# Nanobody contacts on an actinomycete DUF4253 domain

A histidine projected from one helix of the target, a DUF4253 domain-containing protein from Actinomycetes, and several side chains of the starting nanobody gathered around it. The site extended from there across neighboring strands and loops to another helical stretch. Nothing here was measured: the structures were predicted, and every statement about binding was inferred from them.

Target sequence: TPVGRWPCAAAARVARALVAHGTLRRPRVALVPAARSAGIPAAIGWTGTLASGAETEGYDSVLHSWEERFGTRVVALEPDVLHLSVPEPPRTAAQALPVAAEHYAFCPSVVRQGAGSLARYAREWLTGRSLWSFWWE

Starting nanobody sequence: EVQLVESGGGLVQPGGSLRLSCVGSGRIFTYLSLGWYRQAPGQEPEFLARISFFTRKYYADSVKGRFTISRDLAKSTVYLQMDYLKPEDTAVYYCNAYDFQELTEAWGQGTQVTVSS

A model of the two together, with the target as the first chain:
């Protein structure tokens, strides 16, 4: 069975990899009462987007949309970083391009400071990727 | 499958500097999370630094401010610049790559760094 059909299993695999490979320094496990993964940042009062001046209200809607469309799950939060597991990512650059625009609107840093263009981001950072990571500056 | 080869180790006096290189083959570096670890005789391996595929850099507290990780995607190379070296930095240094698409890991064979008078 493809991992993409089991979002919780995919989230667990990505979380283990983030811990094992040094991306998370001194990680801690939190139990969060939320109806769905998309609500976790708001439920714990996460403020990682304040560096960019973004409002947190819109983030719930975007995370909910991605959860429904791609099976995303919040797997880790750092003070200014959000990590999502992605069991069913876009499979082609063409499918990824509109999603890249959504990423840009959500967190411009990943496009501007990362790939440098929406087309490159879609092709190299989104297509087939099981992990989406966002950082605000 | 990524294969990694470290270089740049050697003998250096305390307070000196070294730049380690790790050259990869077989995979496009853009997709990899790249890191450095070290192991001294009789000790457990120690994480030092990592540069994620989205370019964020992470450092162990023991080396923060003295070591700098960087990469050159065109040369498929990740670097570790080590400044203000101390005898405690003596160890075999290993390069590591992790592919979050395939969930696979690769290690180099290591390069010896010795900091001694």
């Amino acid at each position: 069975t493809p991992v993409g059909r089991w979002p919780c299993a995919a989230a667990a695999r990505v979380a283990r990899a983030l811990v094992a490979h040094g991306t998370l320094r001194r990680p801690r496990v939190a139990l969060v009462p939320a109806a769905r993964s998309a609500g976790i940042p708001a439920a714990i009062g996460w403020t990682g987007t304040l560096a960019s001046g973004a409002e947190t209200e819109g983030y719930d809607s975007v995370l909910h949309s991605w959860e429904e469309r791609f099976g995303t799950r919040v797997v880790a939060l750092e003070p200014d970083v959000l990590h999502l597991s992605v069991p069913e990512p876009p499979r082609t650059a063409a499918q990824a391009l509109p999603v890249a625009a959504e990423h840009y609107a959500f967190c411009p840093s990943v496009v501007r400071q990362g790939a440098g263009s929406l087309a490159r981001y879609a092709r190299e950072w989104l297509t087939g990727r099981s992990l989406w990571s966002f950082w605000w500056e | 499958e990524v294969q990694l080869v470290e270089s740049g180790g050697g003998l250096v006096q305390p307070g000196g500097s070294l730049r380690l290189s790790c050259v990869g083959s077989g995979r496009i570096f853009t997709y990899l999370s790249l890191g450095w670890y070290r192991q001294a005789p009789g000790q457990e391996p120690e994480f030092l630094a990592r540069i994620s595929f989205f370019t964020r850099k992470y450092y162990a507290d023991s080396v923060k401010g003295r070591f700098t990780i960087s990469r050159d995607l065109a040369k498929s190379t990740v670097y570790l610049q080590m400044d203000y070296l101390k005898p405690e930095d003596t160890a075999v240094y290993y390069c590591n790559a992790y592919d979050f698409q395939e969930l696979t890991e690769a290690w180099g064979q290591g390069t010896q760094v010795t900091v001694s008078s």

Residues are numbered sequentially along each chain, without an antibody numbering scheme. The histidine was target His21, met by binder Arg50, Tyr98 and Glu105. Nearby, binder Phe100 lay against target Ala17, Leu18 and Leu131, while binder Phe53 and Phe54 both reached target Trp125. Each step was made from the best design so far, called the reference, and compared with it.

## CDR2 and its neighbor CDR1

Step 1 changed binder Tyr58 to Thr, removing a CDR2 ring that had rested on target Thr23. The substitution was predicted to be beneficial, and this design became the reference. Thr58 made no lasting contact, but the nanobody shifted on the target. Binder Ile28 and Thr30 reached target Glu124, with Thr30 hydrogen bonding to its backbone, while binder Arg56 lost its salt bridge to target Asp80. Removing the bulky ring may have let CDR1 settle into a better position.

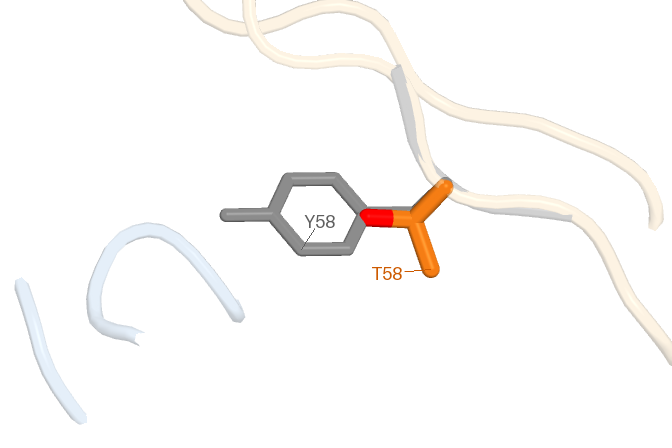
Binder Tyr58 to Thr, with the old binder laid onto the new pose and no target residue near enough to draw; in close-ups the old side chain is gray, the new one orange and target residues blue. Dashes in these pictures mark polar contacts in a single prediction; the text counts only contacts that most of the models share.

Step 2 combined binder Tyr31 to Thr with Phe53 to His. In the shifted pose, Tyr31 had lain against target Trp125 and Leu131 and hydrogen bonded to the backbone of Leu131 and Ser133. Phe53 had touched target His83, Leu131 and Ser133. Predicted binding was essentially unchanged, so the reference stayed. Thr31 touched only target Arg129, whereas His53 kept Leu131 and formed a hydrogen bond to Ser133. Binder Arg56 also regained target Asp80. Gains in CDR2 may have offset losses in CDR1, although the two substitutions could not be separated.

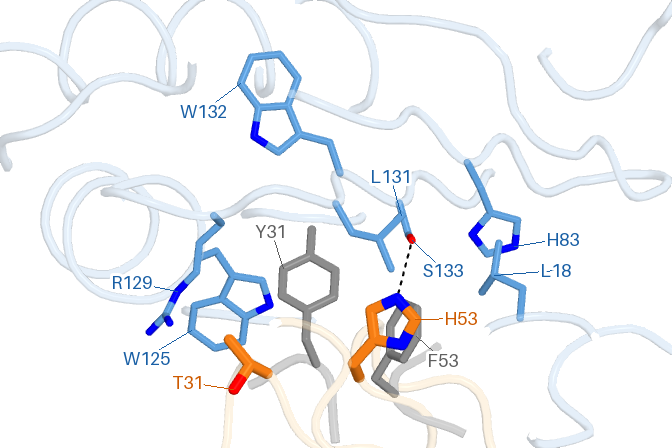
Binder Tyr31 to Thr and Phe53 to His, with target residues including His83, Trp125, Arg129, Leu131 and Ser133.

## CDR3 and CDR1 on either side of target Leu131

In step 3, binder Phe100 to Glu replaced the CDR3 ring that covered target Ala17, Leu18 and Leu131. This was predicted to be strongly deleterious and was not kept. The complex could no longer be modelled with confidence, leaving no new contacts to interpret. A carboxylate is costly to remove from water, and these nonpolar side chains probably offered it nothing in return.

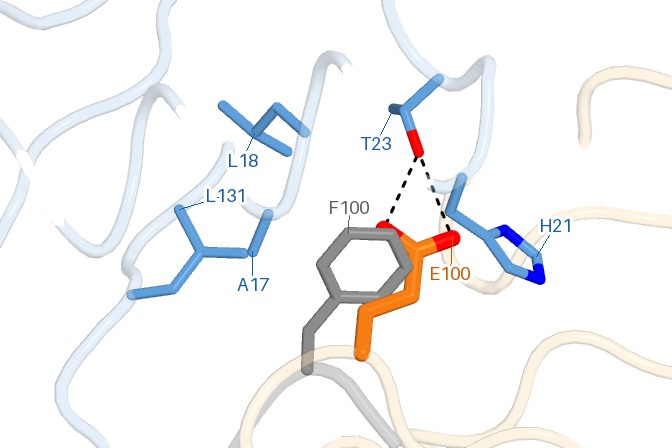
Binder Phe100 to Glu, with target Ala17, Leu18, His21, Thr23 and Leu131.

Step 4 paired binder Thr30 to His with Gln101 to Glu. Thr30 had contacted target Glu124 and Trp125, including its hydrogen bond to the Glu124 backbone. Gln101 had leaned on target Arg129 and hydrogen bonded to both the backbone and side chain of Ser130. Computed binding went down, and the pair was dropped. Both new residues reproduced the old contacts, but binder Tyr31 lost its hold on target Leu131 and Ser133 and touched Arg129 instead. That displacement might explain the result, though it could not be assigned to either substitution.

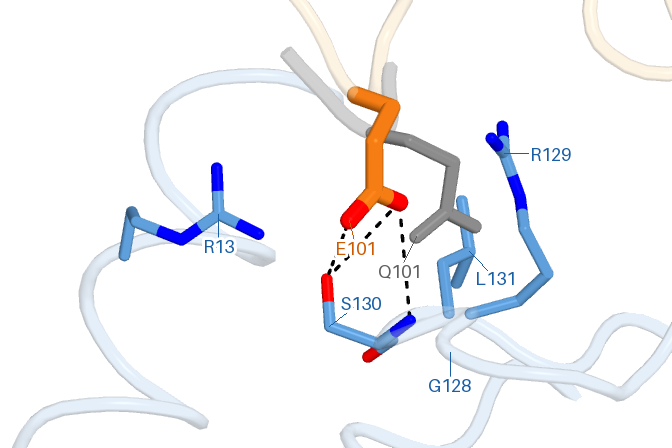
Binder Gln101 to Glu, with target Arg13, Gly128, Arg129, Ser130 and Leu131.

Step 5 changed binder Phe100 to Leu, putting an aliphatic side chain where the ring had met target Ala17, Leu18 and Leu131. The change was computed to be unfavorable, and Phe100 remained. Leu100 touched Ala17, His21 and Leu131 but missed Leu18. In CDR1, binder Thr30 let go of target Glu124 and Tyr31 no longer lay against Leu131. Nonpolar character alone seemed insufficient, perhaps because the patch needed the breadth of a ring.

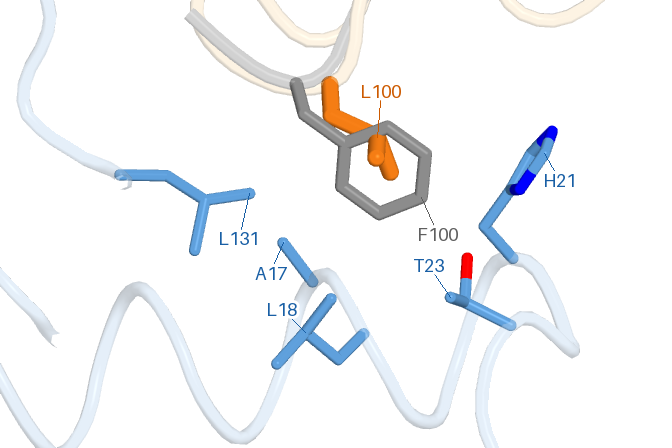
Binder Phe100 to Leu, with target Ala17, Leu18, His21, Thr23 and Leu131.

Binder Tyr31 to Gly, in step 6, removed the side chain that had contacted target Trp125 and Leu131 and bonded to the backbone of Leu131 and Ser133. It was predicted to be harmful and was discarded. Gly31 had no stable partner, and hydrogen bonds from binder Thr30 to target Glu124 and from binder Arg56 to target Thr23 disappeared. The tyrosine probably helped seat the loop. Its replacement by threonine had been tolerated in step 2, but threonine retained some target contact and came with His53.

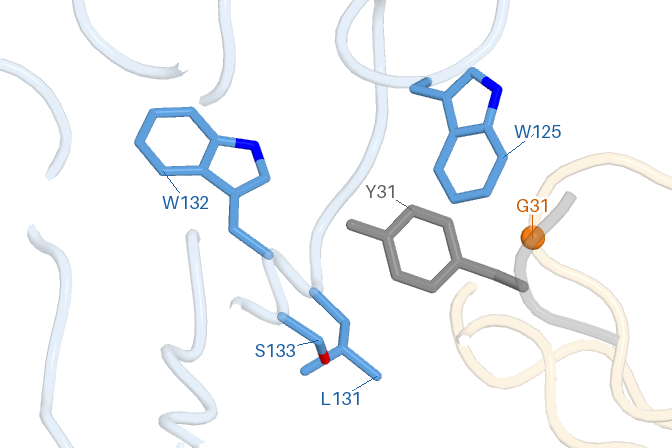
Binder Tyr31 to Gly, with target Trp125, Leu131, Trp132 and Ser133.

## The target strands and the helix at Trp125

Step 7 introduced binder Leu32 to Tyr together with Phe53 to His. Leu32 had made no consistent target contact, while Phe53 had rested on target His83, Leu131 and Ser133. Predicted binding was improved, and the reference took on both substitutions. Tyr32 likewise stayed off the target. His53 again touched Leu131 and hydrogen bonded to Ser133, and binder framework residue Leu73 reached target Trp125. An imidazole could suit this mixed surface by offering a flat ring to the leucine and a polar nitrogen to the serine. However, His53 was never tested alone, and Tyr32 might have contributed by shaping CDR1.

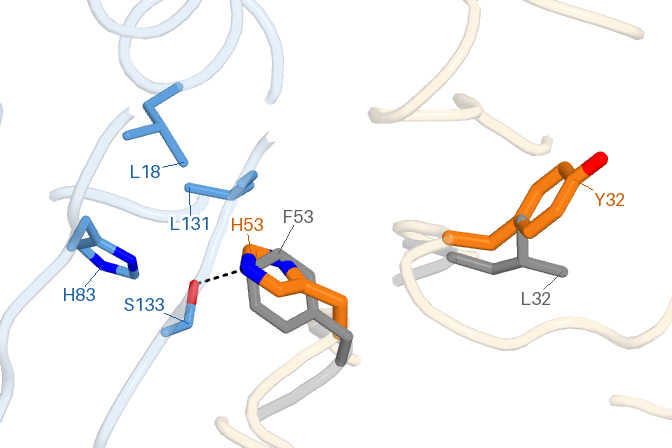
Binder Leu32 to Tyr and Phe53 to His, with target Leu18, His83, Leu131 and Ser133.

Step 8 changed binder Thr30 to Ile at a position that, in the new reference, touched target Trp125. Computed binding went down, so the threonine stayed. Ile30 kept Trp125 and added Gly114, but binder Tyr31 lost contact with target Leu131 while gaining Glu124, and binder Leu73 left Trp125. As in step 4, a larger residue here came with a displaced Tyr31, suggesting that extra bulk disturbed the loop.

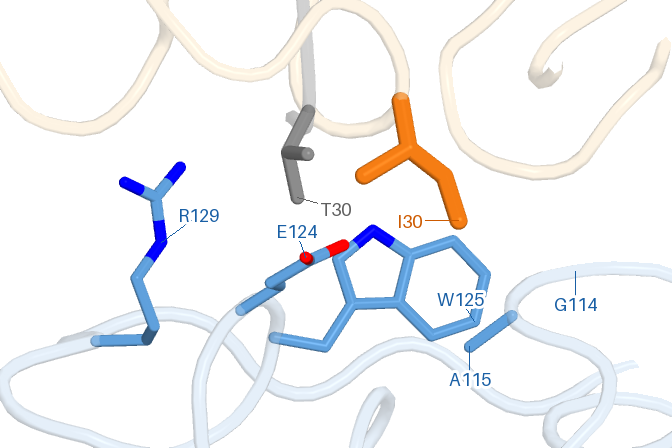
Binder Thr30 to Ile, with target Gly114, Ala115, Glu124, Trp125 and Arg129.

Step 9 tested binder Tyr31 to Lys. The tyrosine had been nestled against target Trp125, Leu131 and Trp132, with hydrogen bonds to the Leu131 and Ser133 backbone. The lysine was computed to be highly unfavorable and was not adopted. It contacted only target Arg129, partly through a backbone hydrogen bond, and binder Gln101 lost its bond to the backbone of target Ser130. Beyond giving up the ring, this substitution placed a positive charge near an arginine, which may explain why it fared worse than glycine had.

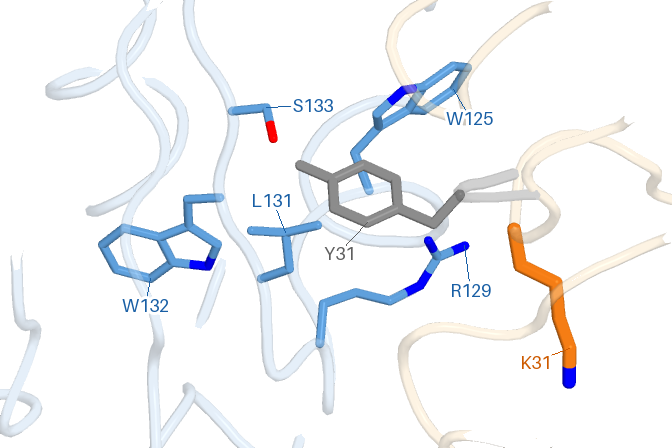
Binder Tyr31 to Lys, with target Trp125, Arg129, Leu131, Trp132 and Ser133.

## The patch around target His21 and the adjoining loop

In step 10, binder Phe100 to Thr exchanged a ring that now spanned target Ala17, Leu18, His21 and Leu131 for a short, partly polar side chain. Predicted binding was sharply reduced, and the reference was retained. No reliable placement of the nanobody emerged. Threonine carries no charge, so the result suggested that leaving this patch uncovered was costly in itself.

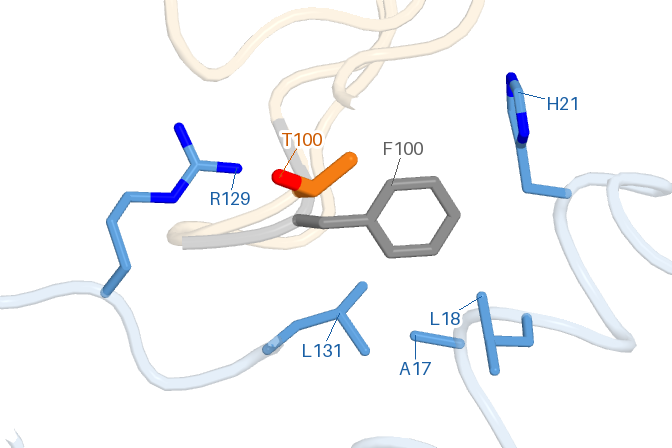
Binder Phe100 to Thr, with target Ala17, Leu18, His21, Arg129 and Leu131.

Step 11 changed binder Thr58 to Asp, where the threonine had found no regular partner on the target. This was predicted to be helpful, and Asp58 entered the reference. It formed a salt bridge with target Arg25, and binder Arg50 came to lie against target His21. Contacts from binder Leu73 to target Trp125 and from binder Gln101 to target Arg129 were lost. A short acidic side chain probably preserved the room created in step 1 while complementing the nearby positive charge.

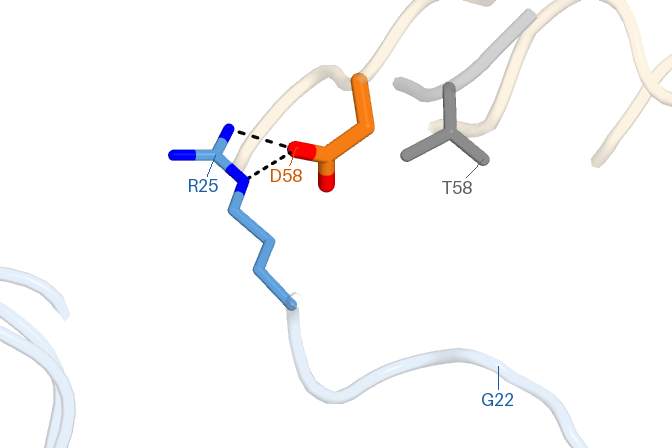
Binder Thr58 to Asp, with target Gly22 and Arg25.

## Across the binding face

Step 12 joined binder Ser52 to Val with His53 to Asn. Ser52 had lacked a persistent target contact, while His53 had touched target Leu131 and Ser133 and hydrogen bonded to the latter. Together they were predicted to be strongly deleterious, and neither was kept. The nanobody moved, bringing Val52 onto target Thr23 and Asn53 onto Trp135. Binder Tyr31 and Arg50 lost their bonds to the backbone of target Leu131 and His21, respectively, despite new CDR1 contacts elsewhere. Added bulk at 52, loss of the ring at 53, or both could have unseated CDR2.

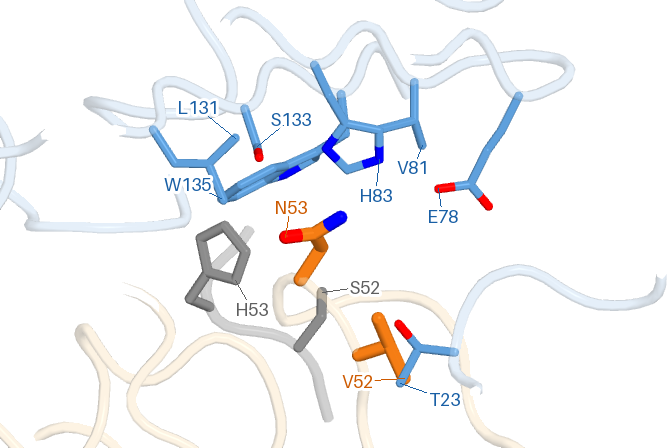
Binder Ser52 to Val and His53 to Asn, with target residues including Thr23, His83, Leu131, Ser133 and Trp135.

Step 13 shortened binder Arg56 to Ser. The arginine had formed a salt bridge with target Glu78, hydrogen bonded to the Thr23 backbone, and lain along Trp135 and Arg25 despite the latter's like charge. Computed binding fell steeply, and Arg56 stayed. Ser56 managed only a hydrogen bond to Thr23, and in the altered pose binder Arg50 lost its bond to the target His21 backbone. The arginine's reach and its pairing with Glu78 apparently outweighed any repulsion from Arg25.

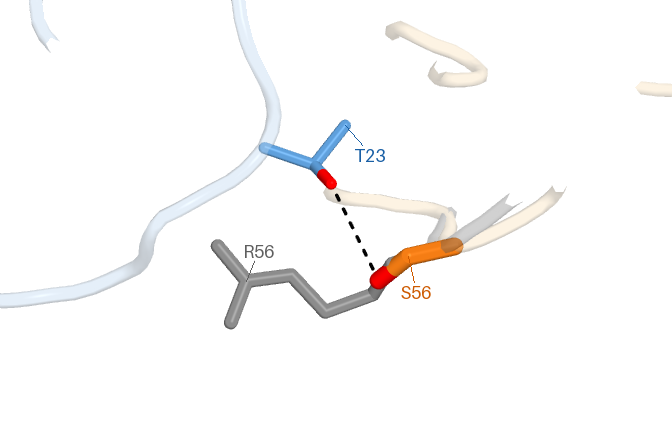
Binder Arg56 to Ser, with the old binder laid onto the new pose and target Thr23 drawn.

Step 14 combined binder Thr30 to Leu with Asn96 to Tyr. Thr30 had contacted target Glu124 and Trp125, and Asn96 had only grazed target His21. The pair was predicted to be very harmful and was set aside. Leu30 retained only Trp125, and Tyr96 found no steady partner. The pose moved, bringing binder Arg27 near the like charge of target Arg129 and breaking the bond from binder Arg50 to the target Gly22 backbone. This fitted the earlier trouble with larger residues at 30, but the bulky Tyr96 could equally have been responsible.

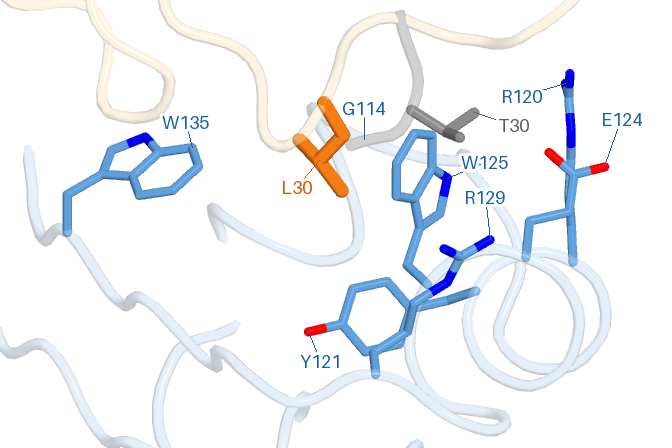
Binder Thr30 to Leu, with target residues including Gly114, Glu124, Trp125 and Arg129.

Step 15 changed binder Phe100 to Trp, enlarging the ring that rested on target Ala17, Leu18, His21 and Leu131. The substitution was predicted to be neutral, and the reference kept phenylalanine. Trp100 covered the same residues, and binder Leu103 gained a contact with target Ala17. The patch seemed to accept either aromatic ring without rewarding the larger one.

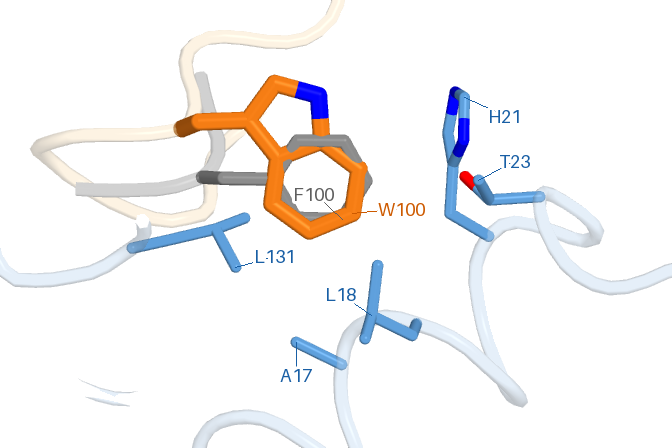
Binder Phe100 to Trp, with target Ala17, Leu18, His21, Thr23 and Leu131.

## The resulting interface

The best design was the reference from step 11, which differed from the start by Leu32 to Tyr, Phe53 to His and Tyr58 to Asp. Its predicted binding was greatly improved over the starting nanobody, although the modelled interface was only moderately confident.

Final nanobody sequence: EVQLVESGGGLVQPGGSLRLSCVGSGRIFTYYSLGWYRQAPGQEPEFLARISHFTRKDYADSVKGRFTISRDLAKSTVYLQMDYLKPEDTAVYYCNAYDFQELTEAWGQGTQVTVSS

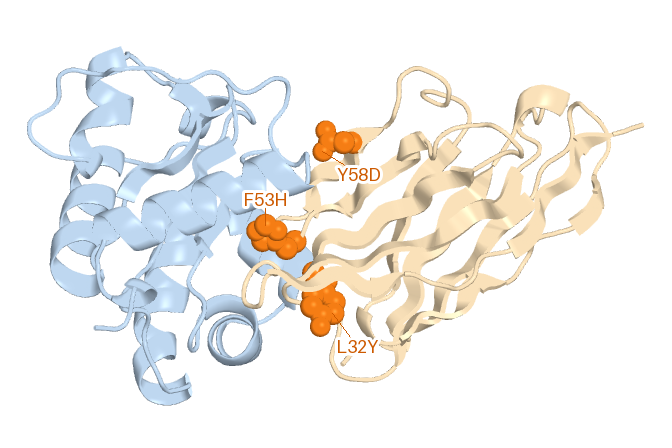
The whole final complex, with the target pale blue, the binder pale orange and the side chains that differ from the start as orange spheres.

The predictions favored a broad aromatic side chain, Phe or Trp, at binder position 100 over target Ala17, Leu18, His21 and Leu131. In CDR1, they favored a small threonine at 30 beside target Glu124 and Trp125, and a tyrosine at 31 that could reach the Leu131 backbone. In CDR2, they favored a long, positive Arg56 toward target Glu78 and a short, acidic Asp58 toward target Arg25. His53 offered a ring and a hydrogen bond at target Ser133, but its predicted benefit appeared only together with Tyr32. Binder Arg50 and Tyr98 at target His21, and Phe54 across the strands, also carried the modelled interface but were never varied.

The predictions disfavored smaller or charged residues at binder position 100, glycine or lysine at 31, serine at 56, and bulk at 30 or 58. Changes that added a local contact while displacing Tyr31 or Arg50 generally came with weaker predicted binding.